How can a small protein grip a greasy stretch of helix while satisfying the charges around it? That is the problem posed by this site on a DUF1311 domain-containing protein from unclassified Ciceribacter.

Target sequence: MTIANRCWRRISSATGLAILALTLIAVERAEAEDDHIPFPKLQTETYCRELVAKMLDPAEQKQEYLKCMGEELLRSISARPYWDLLSGKKQRWLVERHYKEPRHQTYGTLQKYLEVEIGHACMARELDCQKK

Starting minibinder, 94 residues: MLSEKEKEVVEEIREEMGEGMGDILEQLLKILQDHPAEEFVKIHRDEIRKLFSMVDKEDLREFLEEMLEEFEEKLPENKQLIKFIKLLIKELEK

Every structure here is computed, and every judgment of binding comes from those models, not from measurement. Each step makes replacements in the binder, working from the running best.

## Step 1: Positions 16 and 66

What happens with glutamate 16 to lysine and glutamate 66 to methionine? Computed binding holds level, so the starting design remains the running best. Neither glutamate has a steady partner. In a shifted pose, the lysine meets target Met1 and the methionine meets target Cys7, so new contacts need not bring a gain.

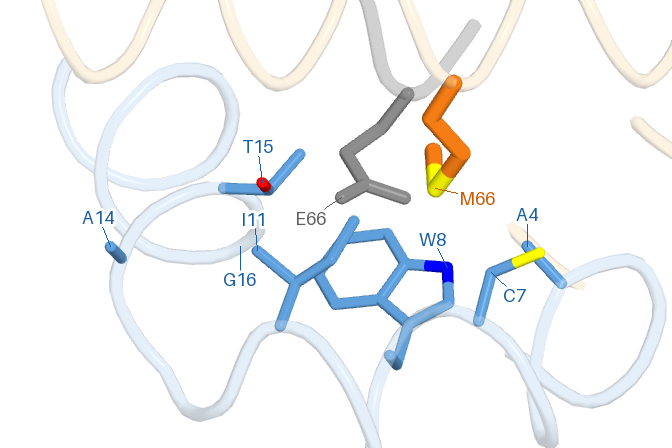
Glutamate 66 to methionine near target Cys7 and Trp8, with the old side chain gray, the new one orange and target residues blue. Here and below, any dashes link polar atoms that lie close in one sampled model; some don't hold up in repeat predictions, and the text doesn't count them.

## Step 2: Positions 43 and 47

How do isoleucine 43 to phenylalanine and glutamate 47 to lysine fare? Predicted binding is weaker, and both are dropped. Position 43 still rests against target Lys67. As the pose shifts, the new lysine keeps target Leu74 and forms a salt bridge with target Glu71, but sits near target Arg75. Repulsion there, or the bulkier phenylalanine, may be responsible.

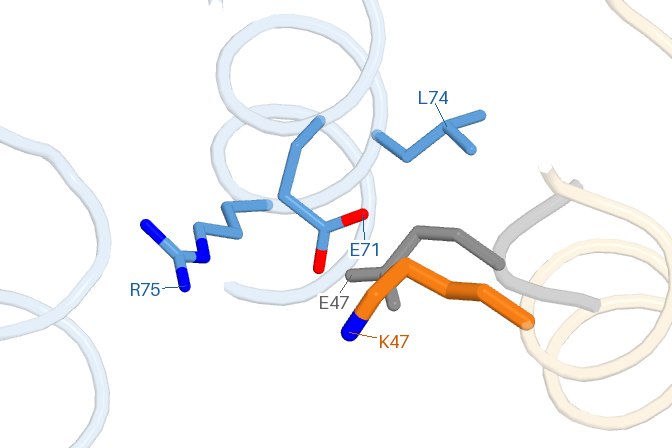
Glutamate 47 to lysine beside target Glu71, Leu74 and Arg75.

## Step 3: Position 59

Does aspartate 59 to asparagine matter? Computed binding is about the same, and the aspartate stays. The pose moves, but neither residue steadily touches the target, suggesting that this charge contributes little.

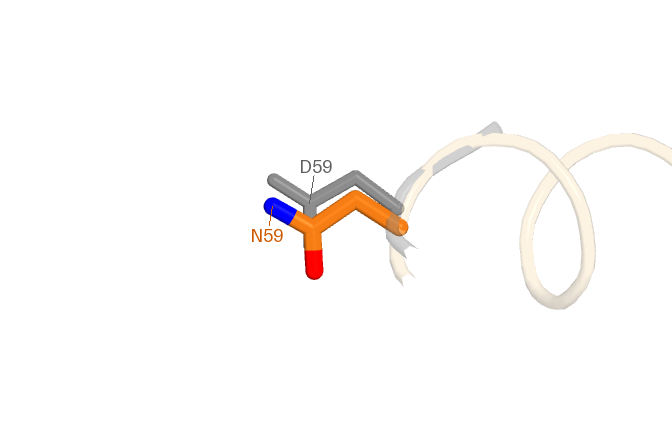
Aspartate 59 to asparagine, with the old binder overlaid on the new pose and no target residue nearby.

## Step 4: Position 51

What follows from leucine 51 to aspartate? Computed binding goes down sharply, so the leucine stays. It nestles against target Leu74, Ile77 and Ser78, whereas the variant cannot be placed reliably. Burying a carboxylate against this largely nonpolar patch probably costs too much lost hydration.

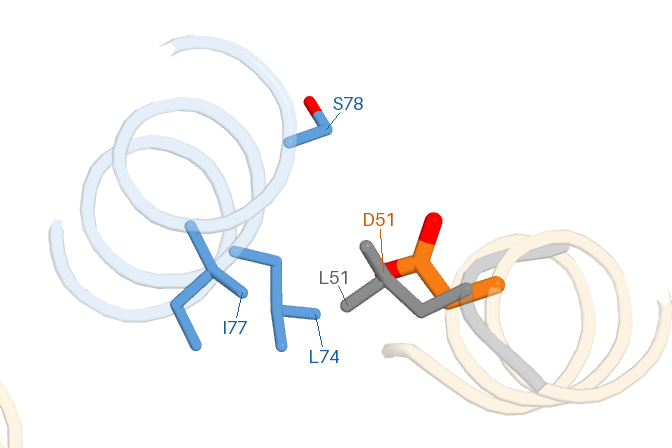
Leucine 51 to aspartate, overlaid on the earlier pose beside target Leu74, Ile77 and Ser78.

## Step 5: Positions 40 and 55

What about phenylalanine 40 to leucine with valine 55 to phenylalanine? The pair badly underperforms in silico and is discarded. Binder Phe40 covers target Gly70 and Leu74, and binder Val55 touches target Leu22; the variant has no dependable pose. A broad ring may fill the space above glycine better than leucine does, but either replacement could be responsible.

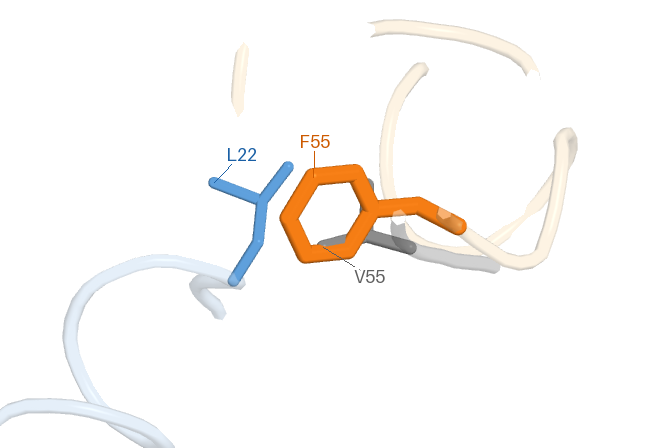
Valine 55 to phenylalanine, overlaid on the earlier pose beside target Leu22.

## Step 6: Position 55

How does valine 55 to tyrosine do alone? It is predicted to boost binding and joins the running best. The valine's contact with target Leu22 gives way to a light brush with target Ile77 and Pro81. The pose shifts and binder Glu47 gains a salt bridge to target Arg75, so the benefit may be indirect.

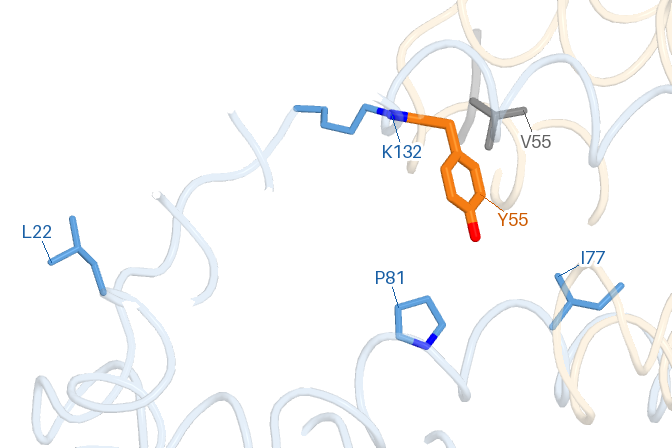
Valine 55 to tyrosine with target Leu22, Ile77 and Pro81.

## Step 7: Position 16

What does glutamate 16 to isoleucine do? Predicted binding hardly moves, and the glutamate remains. In the current pose it touches target Ala4, a contact the isoleucine loses at no apparent cost.

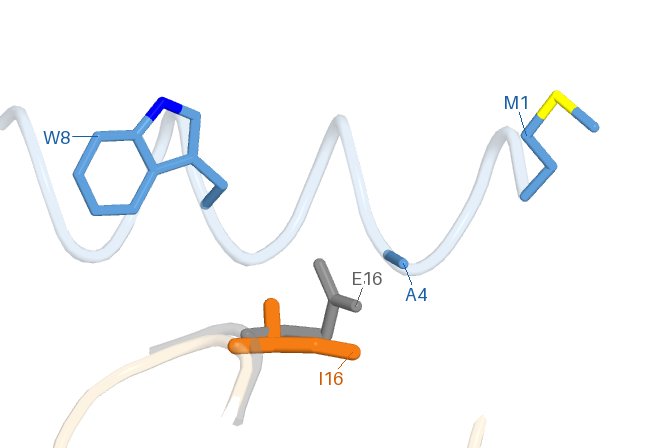
Glutamate 16 to isoleucine near target Met1, Ala4 and Trp8.

## Step 8: Position 27

Is glutamine 27 to histidine expected to help or hurt? It is expected to help, and is carried forward. The glutamine only grazes target Met69 and Leu73. Histidine hydrogen-bonds to the backbone of target Met69 and lies against target Glu72 and Leu73, so its polar ring plausibly suits this mixed surface. Binder Lys30 also pairs with target Glu45, and binder Asp34 reaches target Lys62.

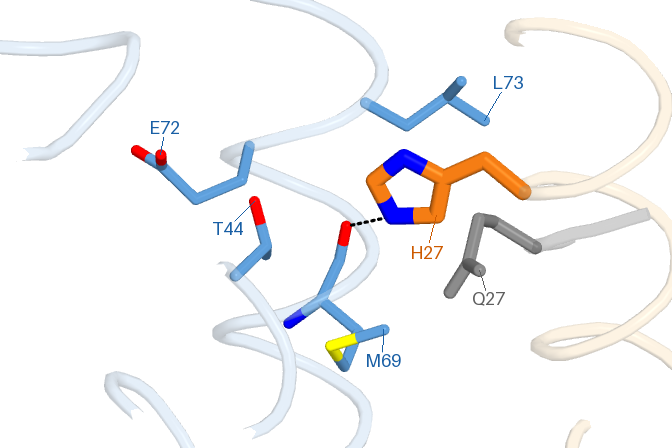
Glutamine 27 to histidine among target Met69, Glu72 and Leu73.

## Step 9: Positions 35 and 70

What comes of histidine 35 to methionine plus glutamate 70 to isoleucine? Computed binding goes up, and both enter the running best. Methionine keeps the histidine's contact with target Leu66, while isoleucine finds target Trp8 where the glutamate had no steady partner. Both are sensible nonpolar matches, though their contributions cannot be separated. The shifted pose also adds a salt bridge from binder Asp34 to target Lys62.

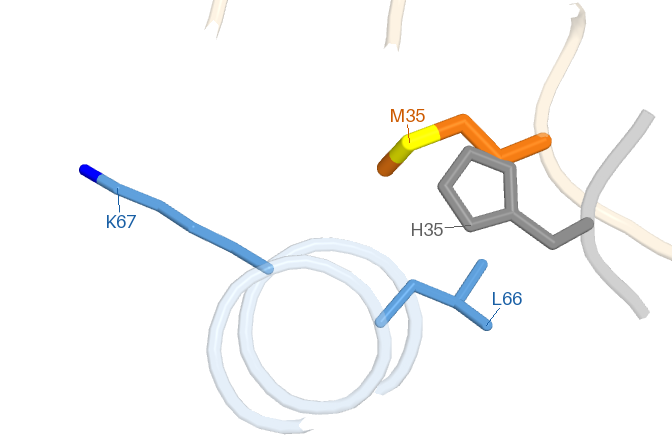
Histidine 35 to methionine beside target Leu66 and Lys67.

## Step 10: Position 69

Does glutamate 69 to phenylalanine change anything? Predicted binding is similar, so the glutamate stays. Its salt bridge with target Arg10 disappears and the ring finds no lasting partner, suggesting that this bridge is dispensable.

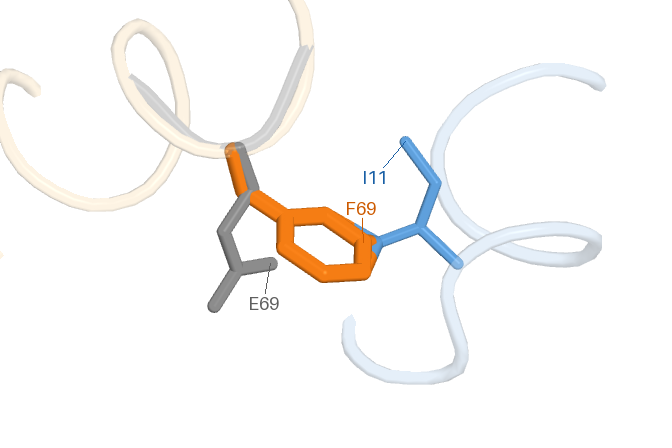
Glutamate 69 to phenylalanine near target Ile11, with the old binder overlaid on the new pose.

## Step 11: Positions 12 and 39

Where do glutamate 12 to arginine and glutamate 39 to proline lead? Predicted binding is far weaker, and neither is kept. Position 12 has no steady contact either way, and position 39 loses only a glancing touch on target Gln63. Elsewhere, however, binder Lys30 parts from target Glu45, and binder Phe40 from target Leu74. Proline may disturb its helix, or the added positive charge may be unfavorable.

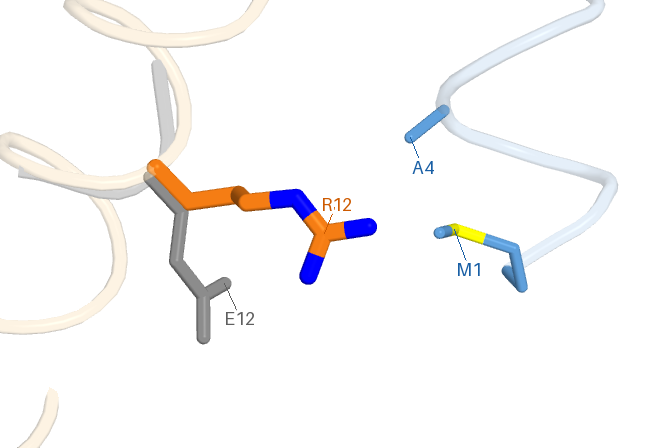
Glutamate 12 to arginine near target Met1 and Ala4, with the old binder overlaid on the new pose.

## Step 12: Position 51

How does leucine 51 to isoleucine compare? Computed binding is essentially unchanged, and leucine is retained. In a shifted pose, isoleucine loses target Ser78 but still covers target Leu74 and Ile77. Set beside the aspartate result, this suggests that nonpolar character matters more here than exact shape.

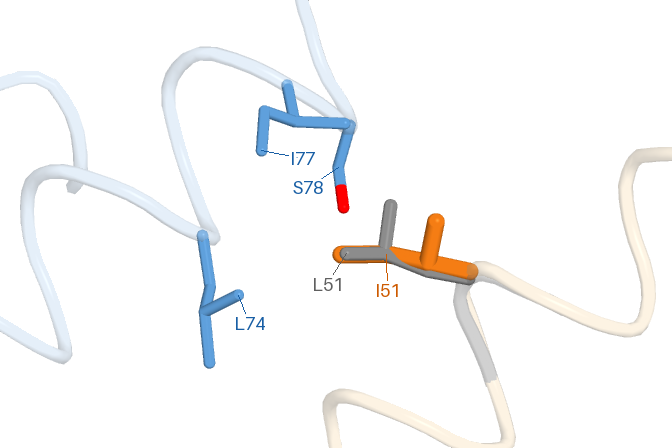
Leucine 51 to isoleucine by target Leu74, Ile77 and Ser78, with the old binder overlaid on the new pose.

## Step 13: Positions 48 and 70

What do isoleucine 48 to lysine and isoleucine 70 to proline do together? They are predicted to diminish binding and are set aside. Lysine only skims target Leu74, where isoleucine sat snugly, and proline gives up target Trp8. Either loss could matter, as could proline's tendency to break helices.

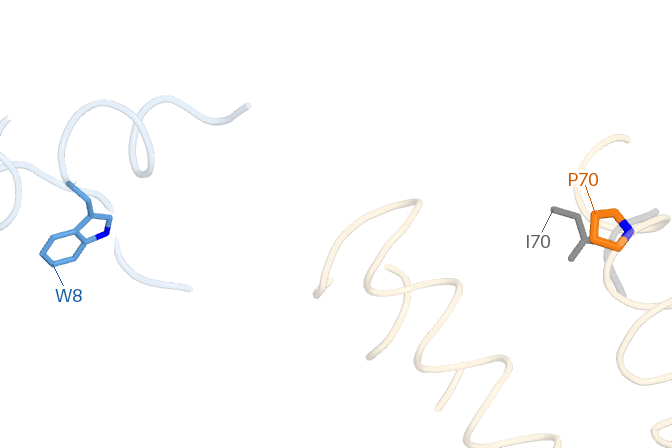
Isoleucine 70 to proline beside target Trp8.

## Step 14: Position 66

What is the effect of glutamate 66 to glutamine? The variant roughly ties in silico and is not adopted. Neither side chain holds a target contact, so removing the charge apparently disturbs little.

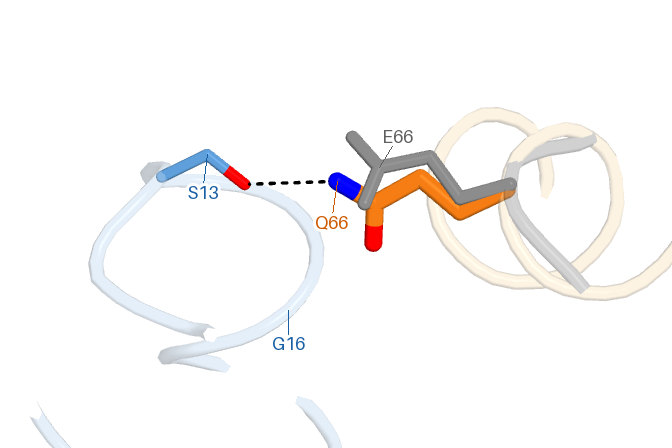
Glutamate 66 to glutamine near target Ser13 and Gly16, with the old binder overlaid on the new pose.

## Step 15: Position 56

What about a charge reversal, aspartate 56 to arginine? Computed binding stays about level, leaving the running best as it is. This loop position has no steady partner on the target with either charge.

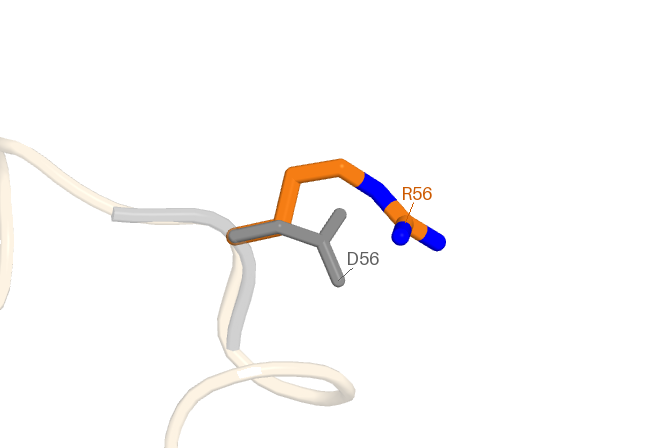
Aspartate 56 to arginine, with the old binder overlaid on the new pose and no target residue nearby.

## Step 16: Position 23

How does the design respond to aspartate 23 to alanine? Computed binding goes down steeply, so the aspartate stays. It forms a salt bridge with target Lys41, whereas alanine merely brushes target Arg80. Binder Glu47 also loses its bridge to target Arg75. The aspartate may therefore help position the wider interface.

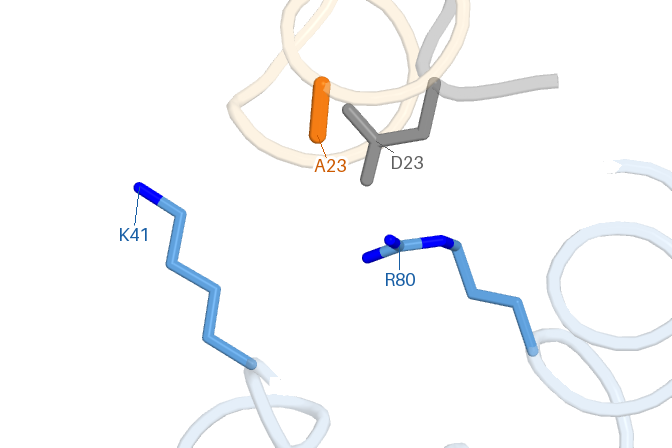
Aspartate 23 to alanine with target Lys41 and Arg80.

## Step 17: Positions 17 and 70

What results from methionine 17 to glutamine with isoleucine 70 to asparagine? Predicted binding is comparable, and neither is carried forward. Both old side chains lean on target Trp8. After a pose shift, glutamine hydrogen-bonds to the backbone of target Arg10 and touches target Ala14, while asparagine grazes target Arg9 and Ser13. The new contacts may offset the lost ones.

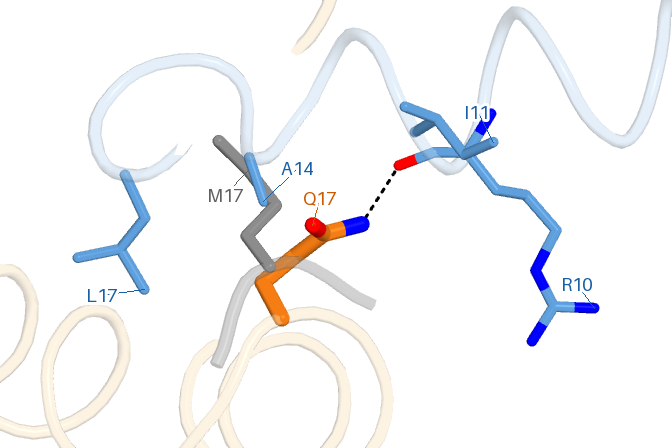
Methionine 17 to glutamine near target Arg10 and Ala14, with the old binder overlaid on the new pose.

## Step 18: Position 35

Does methionine 35 to alanine make a difference? It is expected to hurt binding, so methionine remains. Alanine still touches target Leu66, but binder Asp34 loses its bridge to target Lys62, and binder His27 its packing against target Met69. The longer side chain may keep these neighbors seated.

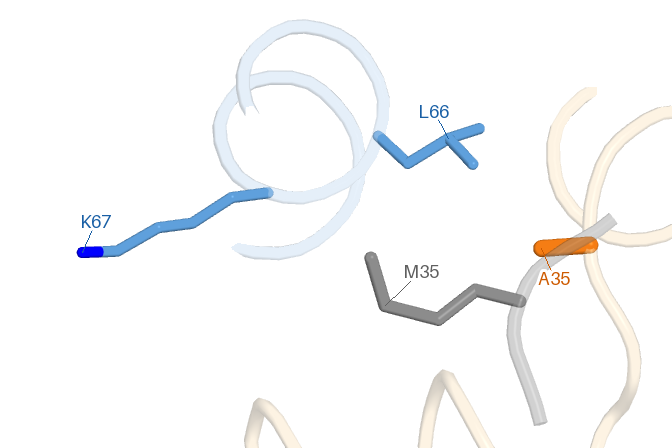
Methionine 35 to alanine beside target Leu66 and Lys67.

## The overall best design

The design from step 9 far outperforms the start in silico, with a confidently predicted interface. It carries glutamine 27 to histidine, histidine 35 to methionine, valine 55 to tyrosine and glutamate 70 to isoleucine.

Final sequence: MLSEKEKEVVEEIREEMGEGMGDILEHLLKILQDMPAEEFVKIHRDEIRKLFSMYDKEDLREFLEEMLEIFEEKLPENKQLIKFIKLLIKELEK

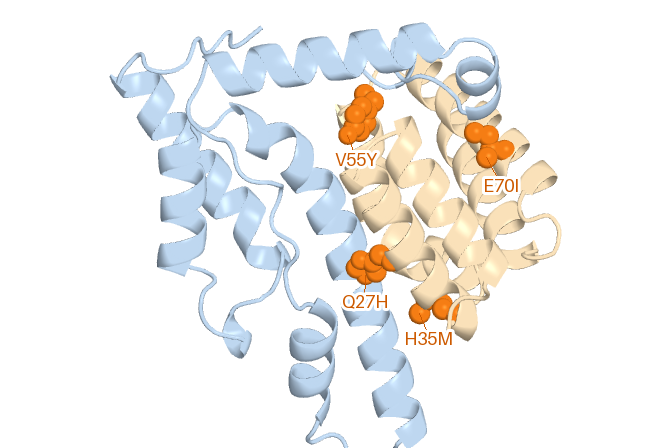
The final complex, with the target pale blue, the binder pale orange and side chains that differ from the start as orange spheres.

The predictions favor a nonpolar face along the target helix from Leu66 to Ile77. Binder Ile24, Leu28 and Ile31, none of them varied, cover target Leu73. Binder Phe40, Ile48 and a leucine or isoleucine at 51 surround target Leu74, and methionine at 35 is preferred to alanine against target Leu66.

Around that face, they favor a hydrogen-bonding histidine at binder position 27, tyrosine at 55, and complementary charges, most clearly binder Asp23 opposite target Lys41. Contacts with target Trp8 and Arg10 appear more negotiable. The predictions argue against putting charge into the nonpolar face or removing the carboxylate at 23. They also caution against helical prolines and a smaller side chain at 40, although those were tried only alongside other replacements.